Q: The target is a site-specific integrase from Hyphomicrobiales: MESPLRRNPLTDLALKVKDNKRDRRLREGEFEKLLIAGRKTRNRMLIPIVRLALETAMRRGEILALRFRDVDIERCMATIQDSKNGHSRTIPLSSLAVAILETTIAVMNEKGKAQNARIFPLTPVAVRLAWDKLTKRAIIDDLHFHDLRHEAISRFFEKGLTVPEVASISGHRDIRMLLRYAHADKAQLAKKLQ

The starting minibinder is: QLYKLRLYYYPDDSPEVEFDTDIIILGLDERAAQVSAEVYFYLYLLEKLKKLLGKKKYKIEAVVENEDGTIVDTFELEIEIE

Predicted starting complex, target first:
Amino acid sequence: MESPLRRNPLTDLALKVKDNKRDRRLREGEFEKLLIAGRKTRNRMLIPIVRLALETAMRRGEILALRFRDVDIERCMATIQDSKNGHSRTIPLSSLAVAILETTIAVMNEKGKAQNARIFPLTPVAVRLAWDKLTKRAIIDDLHFHDLRHEAISRFFEKGLTVPEVASISGHRDIRMLLRYAHADKAQLAKKLQ
Amino acid sequence: QLYKLRLYYYPDDSPEVEFDTDIIILGLDERAAQVSAEVYFYLYLLEKLKKLLGKKKYKIEAVVENEDGTIVDTFELEIEIE
């Protein structure tokens, strides 16, 4: 029974829960294991999707919502719709992301007329099932598809992108969510001050 | 640069067999061309090769050509279908 308290007492419980974000990165050799295991997959699109997630940090739902019209190969740009809040963002594409998308578009849209169609016509359930089989076949424990987004964001910072630059790509509206990636090594900072 | 993708068939105990699968790939560099060849393989070639040849080892070569068709470089991807 709800008393005259706040509308949802579970909100108070949520305020007490520590944010348990996953910190799982790809370990040495794991991506190659995924590629080898992927050669046996029934889902032809899974490895292209995994590579795209790693190159762009796109969420699974964003990749699956991507339409042919959303990708501008010549300008190396993609427009990502955020169904959660209705905002879109346009991100730059690395040379590898362009290679993935250009080749996928060439194979999947040979007649060039289905501009509103999805590039990867799969359901989220299909991707989840294929991912679970892939990681099992690769003998990789505790690796979730969403961990690929964490890996991609980590790689952006390792390349030297700033917090605002990464936020513009990843779609984080609250840059505090990115602070876990952008810490200063005190010893290295002391060296830079010399 | 213009890249061609060629498929070679290398059975364990048999002479090399080349399939004419010339595929033109425009890539900025060799790594991008290799990724393109891999995506093309998964999306198109894998199903075709399973139906035609069954469980075999394949070598995919991407060939870098300049505008006059001279081969400048190659890179390879070796694949086993089970």

A: Every structure and outcome here is predicted, and none is measured.

Q: What is the predicted verdict on L49R, in the binder's helix: tighter, looser, or the same binding?

A: Leu49 has no contacts to go by, since the starting design has no reliable pose. The verdict is tighter, so this becomes the running best. Arg49 lies near the target's Arg42, a pairing of like charges that doesn't explain the gain.

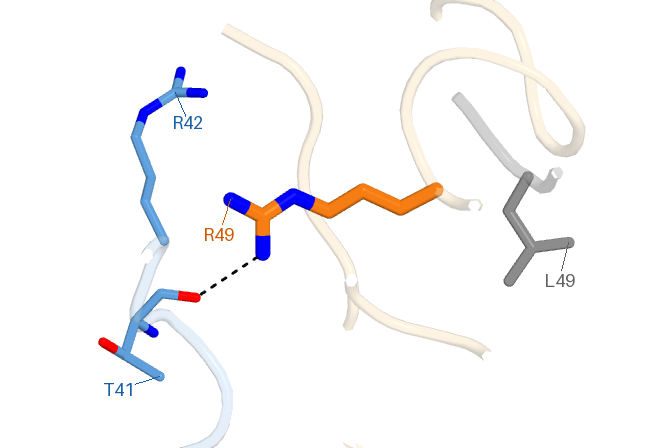
L49R beside target Thr41 and Arg42, with the old binder laid onto the new pose, the old side chain gray, the new one orange and target residues blue. Dashes in these pictures mark polar contacts in a single prediction; the description keeps to bonds found in a majority of the models.

Q: In V39I/Y42N/L77V, helix residue Val39 starts against target Pro48, Ile100 and Thr103. Tyr42 hydrogen-bonds to target Leu35's backbone and touches Gly38, Arg39, Ile47 and Pro48, while strand residue Leu77 meets target Arg39. If built, would this design beat the running best?

A: Most likely, yes, and all three mutations stay. Ile39 keeps the same partners, Asn42 only grazes the target, and Val77 adds target Lys40. Isoleucine may fill its largely hydrophobic site better, but no mutation can be credited alone.

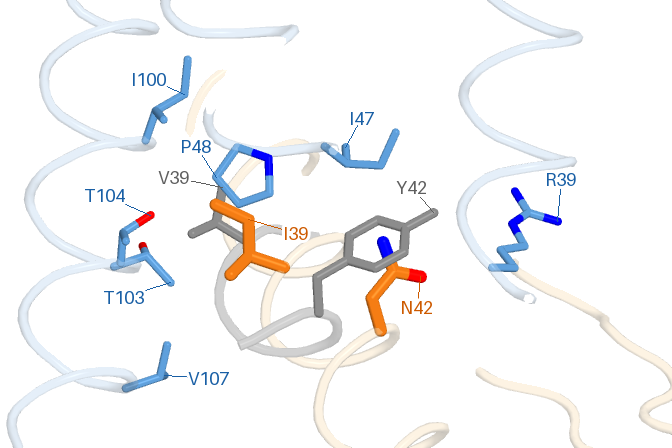
V39I/Y42N with target Arg39, Ile47, Pro48, Ile100 and Thr103.

Q: Gln34, on the binder's helix, has no steady target contact. Does Q34K lose affinity?

A: No, predicted affinity is preserved, and the running best stands. Lys34 finds no steady partner either, which may be why it matters little.

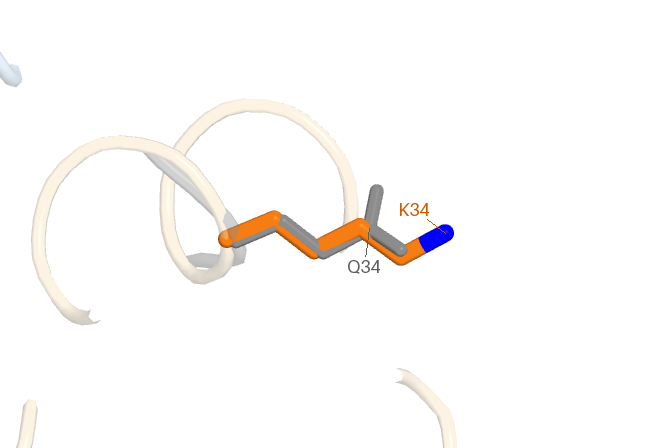
Q34K, with no target residue close enough to draw.

Q: The helix's Leu43 rests against target Val107. Should L43N be considered a downgrade?

A: No, a predicted upgrade, and it is kept. Asn43 still touches Val107, while binder Ala32 and Val35 gain contacts with target Ser95 and Leu96. The helix may settle better with the less bulky residue.

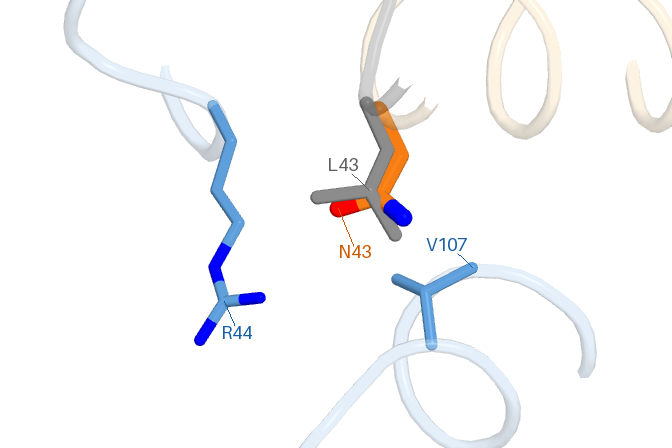
L43N with target Arg44 and Val107.

Q: Also on the helix, Val35 touches target Arg51 and Leu96, while Glu38 touches target Leu35 and salt-bridges to Arg51. Where does V35L/E38D belong: stronger binder, weaker binder, or no change?

A: No predicted change, so neither is kept. The new leucine adds target Ala99 and Ile100, and Asp38 bridges to target Arg39 and Arg51. Hydrogen bonds lost elsewhere, to target Ser95 and Arg39, may offset those gains.

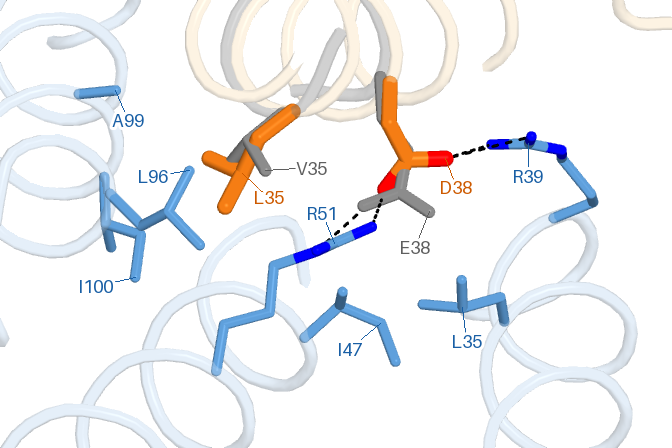
V35L/E38D with target Arg39, Arg51, Leu96, Ala99 and Ile100.

Q: L26R/S36L/E38Q/R49K replaces a strand leucine without steady contacts, Ser36 with its hydrogen bond to target Thr103, the salt-bridging Glu38, and Arg49 beside target Arg42. Does it bind better?

A: No, it is predicted to be far worse, and is dropped. No reliable pose remains. Losing the hydrogen bond and salt bridge is a plausible cause, though the four mutations can't be separated.

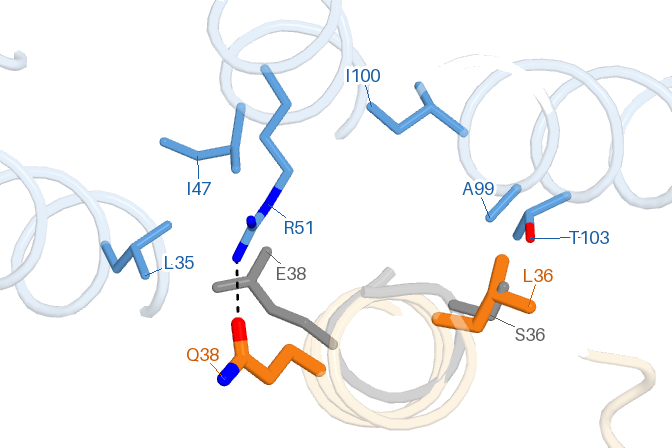
S36L/E38Q with target Leu35, Arg51 and Thr103.

Q: Leu45 on the helix and Phe75 on a strand both lean on target Arg39. Is L45I/F75M tighter, looser, or the same?

A: Tighter, by prediction, and both carry forward. Ile45 and Met75 still meet Arg39, and binder Arg49 now lies against target Arg42. The fit around these arginines may improve, through either mutation or both.

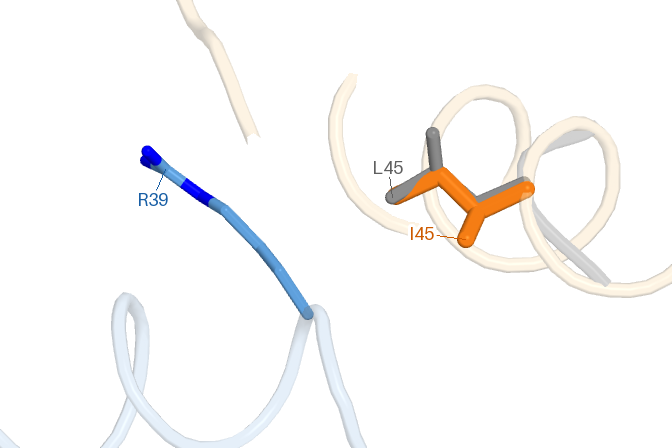
L45I with target Arg39.

Q: S36L/E38V/N43L/I45D changes helix residues that engage target Thr103, Arg51, Arg44 and Arg39 respectively, with Asn43 now making a hydrogen bond. Would it outdo the running best?

A: Probably not; it would fall far short, so it is discarded. It has no dependable pose, perhaps because three polar interactions and a hydrophobic side chain go at once.

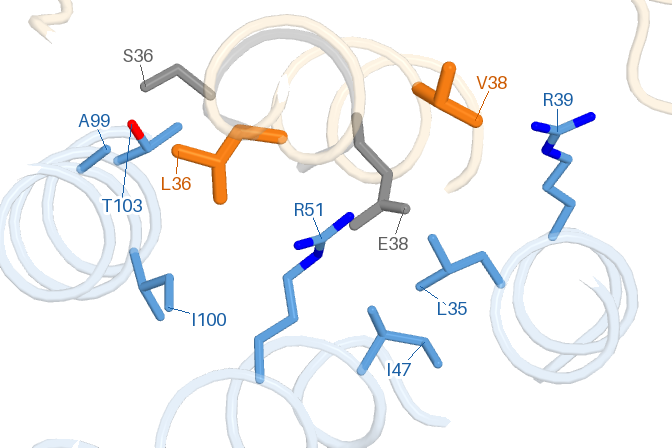
S36L/E38V laid onto the earlier design's pose, with target Leu35, Arg39, Arg51 and Thr103.

Q: The strand's Val77 touches target Arg39 and Lys40. Does V77Y cost affinity?

A: Yes, predicted affinity is lost, so valine stays. Tyr77 touches only Arg39, and binder Arg49 loses a hydrogen bond to target Lys40's backbone. Binder Ile45 also leaves Arg39, suggesting that the large ring disturbs its surroundings.

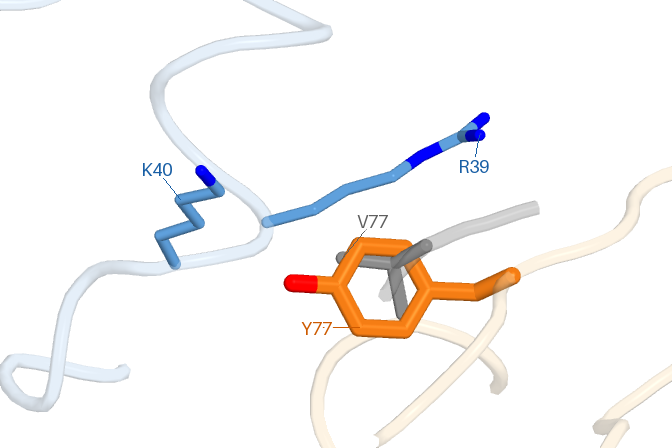
V77Y with target Arg39 and Lys40.

Q: The helix's Tyr40 lies against target Thr103 and Val107. Is Y40R a downgrade?

A: No, essentially a lateral move in the predictions, and the running best is unchanged. Arg40 keeps only Val107, so the ring appears dispensable.

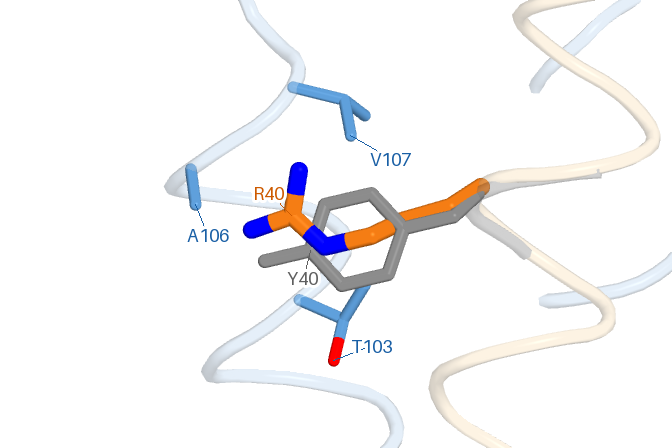
Y40R with target Thr103, Ala106 and Val107.

Q: Binder Arg49 bonds to target Lys40's backbone and touches the like-charged Arg42. Does R49A make a stronger binder, a weaker one, or no difference?

A: A far weaker one, as modelled, so arginine stays. Ala49 has no steady contact, binder Phe41 and Ile45 leave target Arg39, and the hydrogen bond to target Arg44 goes. Arginine's reach and hydrogen bonding probably outweigh any repulsion.

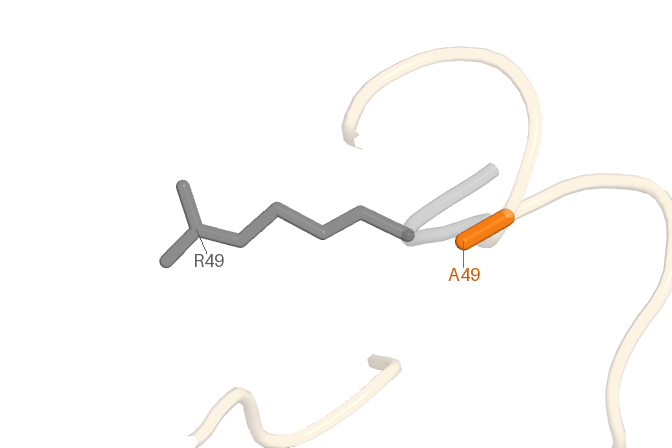
R49A, with the old binder laid onto the new pose and no target residue near enough to draw.

Q: In D29N/R31E/Y40R/E61K, loop residue Asp29 starts hydrogen-bonded to target Ser95. On the helix, Arg31 touches target Leu96, and Tyr40 target Thr103 and Val107. Strand residue Glu61 has no steady partner. Is binding better?

A: Yes, predicted binding is better, making this the running best. Asn29 and Glu31 keep those contacts, Arg40 retains Thr103, and Lys61 has none, while Arg49 loses its backbone bond. The contacts don't explain the gain, though Y40R's neutrality alone points to the other mutations or the combination.

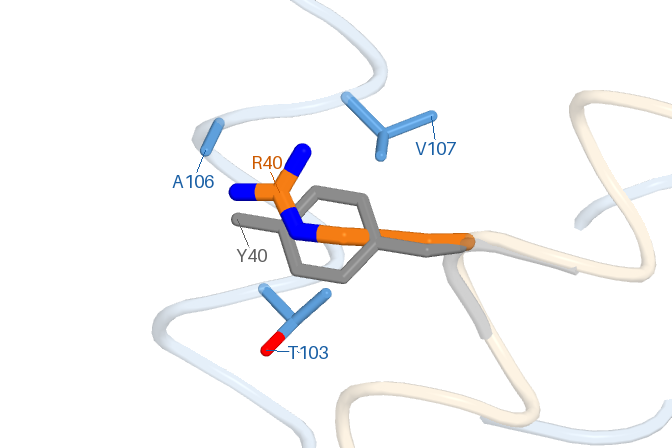
Y40R with target Thr103, Ala106 and Val107.

Q: Ala37, within the binder's helix, makes no steady target contact. Would A37G beat the running best?

A: Probably not; it would fall far short, and alanine stays. The binder can no longer be placed with confidence. Flexible glycine may destabilize the helix that carries most of the interface.

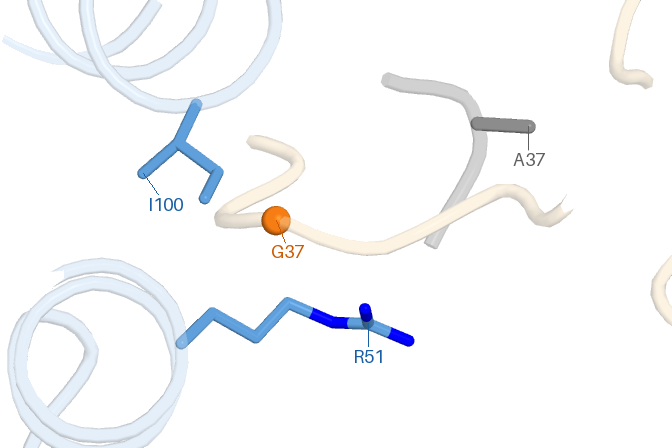
A37G laid onto the earlier design's pose, with target Arg51 and Ile100.

Q: Binder Arg40 touches target Thr103, and Asn42 brushes target Gly38, Arg39 and Ile47. Does R40I/N42D lose affinity?

A: Yes, computed affinity falls, and neither is kept. Ile40 retains Thr103 and Asp42 gains a salt bridge to Arg39, but binder Ile39, Arg49 and Met75 lose target Pro48, Arg42 and Arg39 respectively. That packing may be worth more than the bridge.

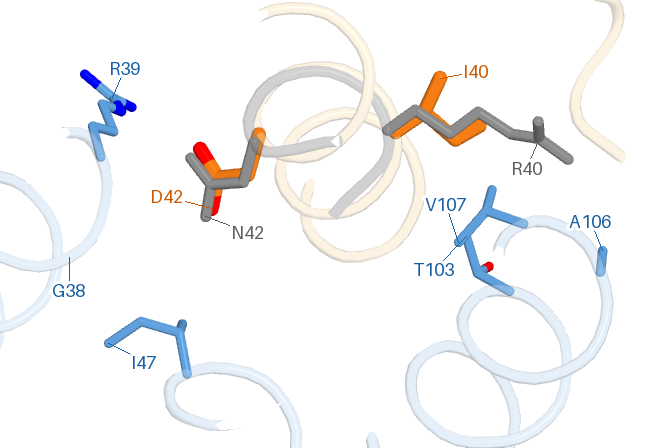
R40I/N42D with target Gly38, Arg39, Ile47 and Thr103.

Q: Binder Glu38 still touches target Leu35 and pairs with Arg51. Does E38Y count as a downgrade?

A: Yes, a predicted downgrade, so glutamate stays. Tyr38 hydrogen-bonds to the backbones of target Leu35 and Arg39, and lies against both and Ile47. These contacts apparently cannot replace the salt bridge.

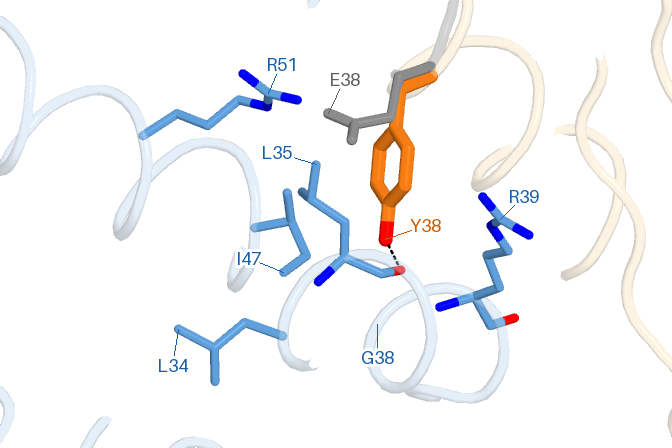
E38Y with target Leu35, Arg39, Ile47 and Arg51.

Q: Which design is best overall?

A: The one carrying D29N/R31E/V39I/Y40R/Y42N/L43N/L45I/L49R/E61K/F75M/L77V. It is predicted to bind far better than the start, with a confidently modelled interface.

Its sequence is: QLYKLRLYYYPDDSPEVEFDTDIIILGLNEEAAQVSAEIRFNNYILEKRKKLLGKKKYKIKAVVENEDGTIVDTMEVEIEIE

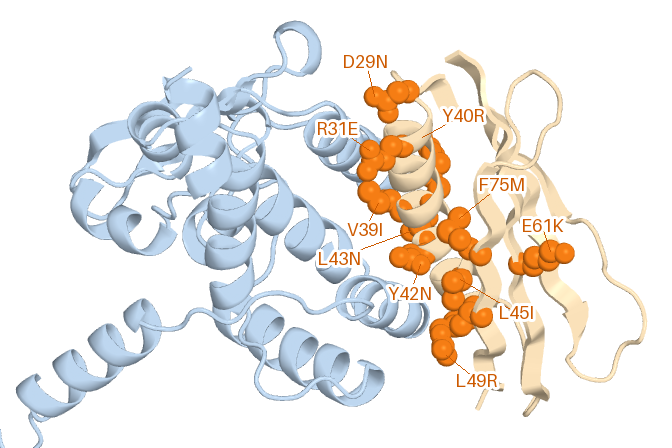
The final complex, with the target pale blue, the binder pale orange and side chains that differ from the start as orange spheres.

Q: What does this target want from a binder?

A: The predictions favor a stable helix with an acid at 38 for target Arg51, a hydrophobic residue at 39 for target Pro48 and Ile100, and arginine at 49 beside target Arg42. Binder Asn29, Ser36 and Asn43 supply small polar side chains that hydrogen-bond to target Ser95, Thr103 and Arg44. Binder Phe41, Ile45, Met75 and Val77 surround target Arg39 with nonpolar surface.

They disfavor glycine at 37, alanine at 49 and tyrosine at 38 or 77. Both designs with leucine at 36 fare badly too, though each also loses the acid at 38, among other changes.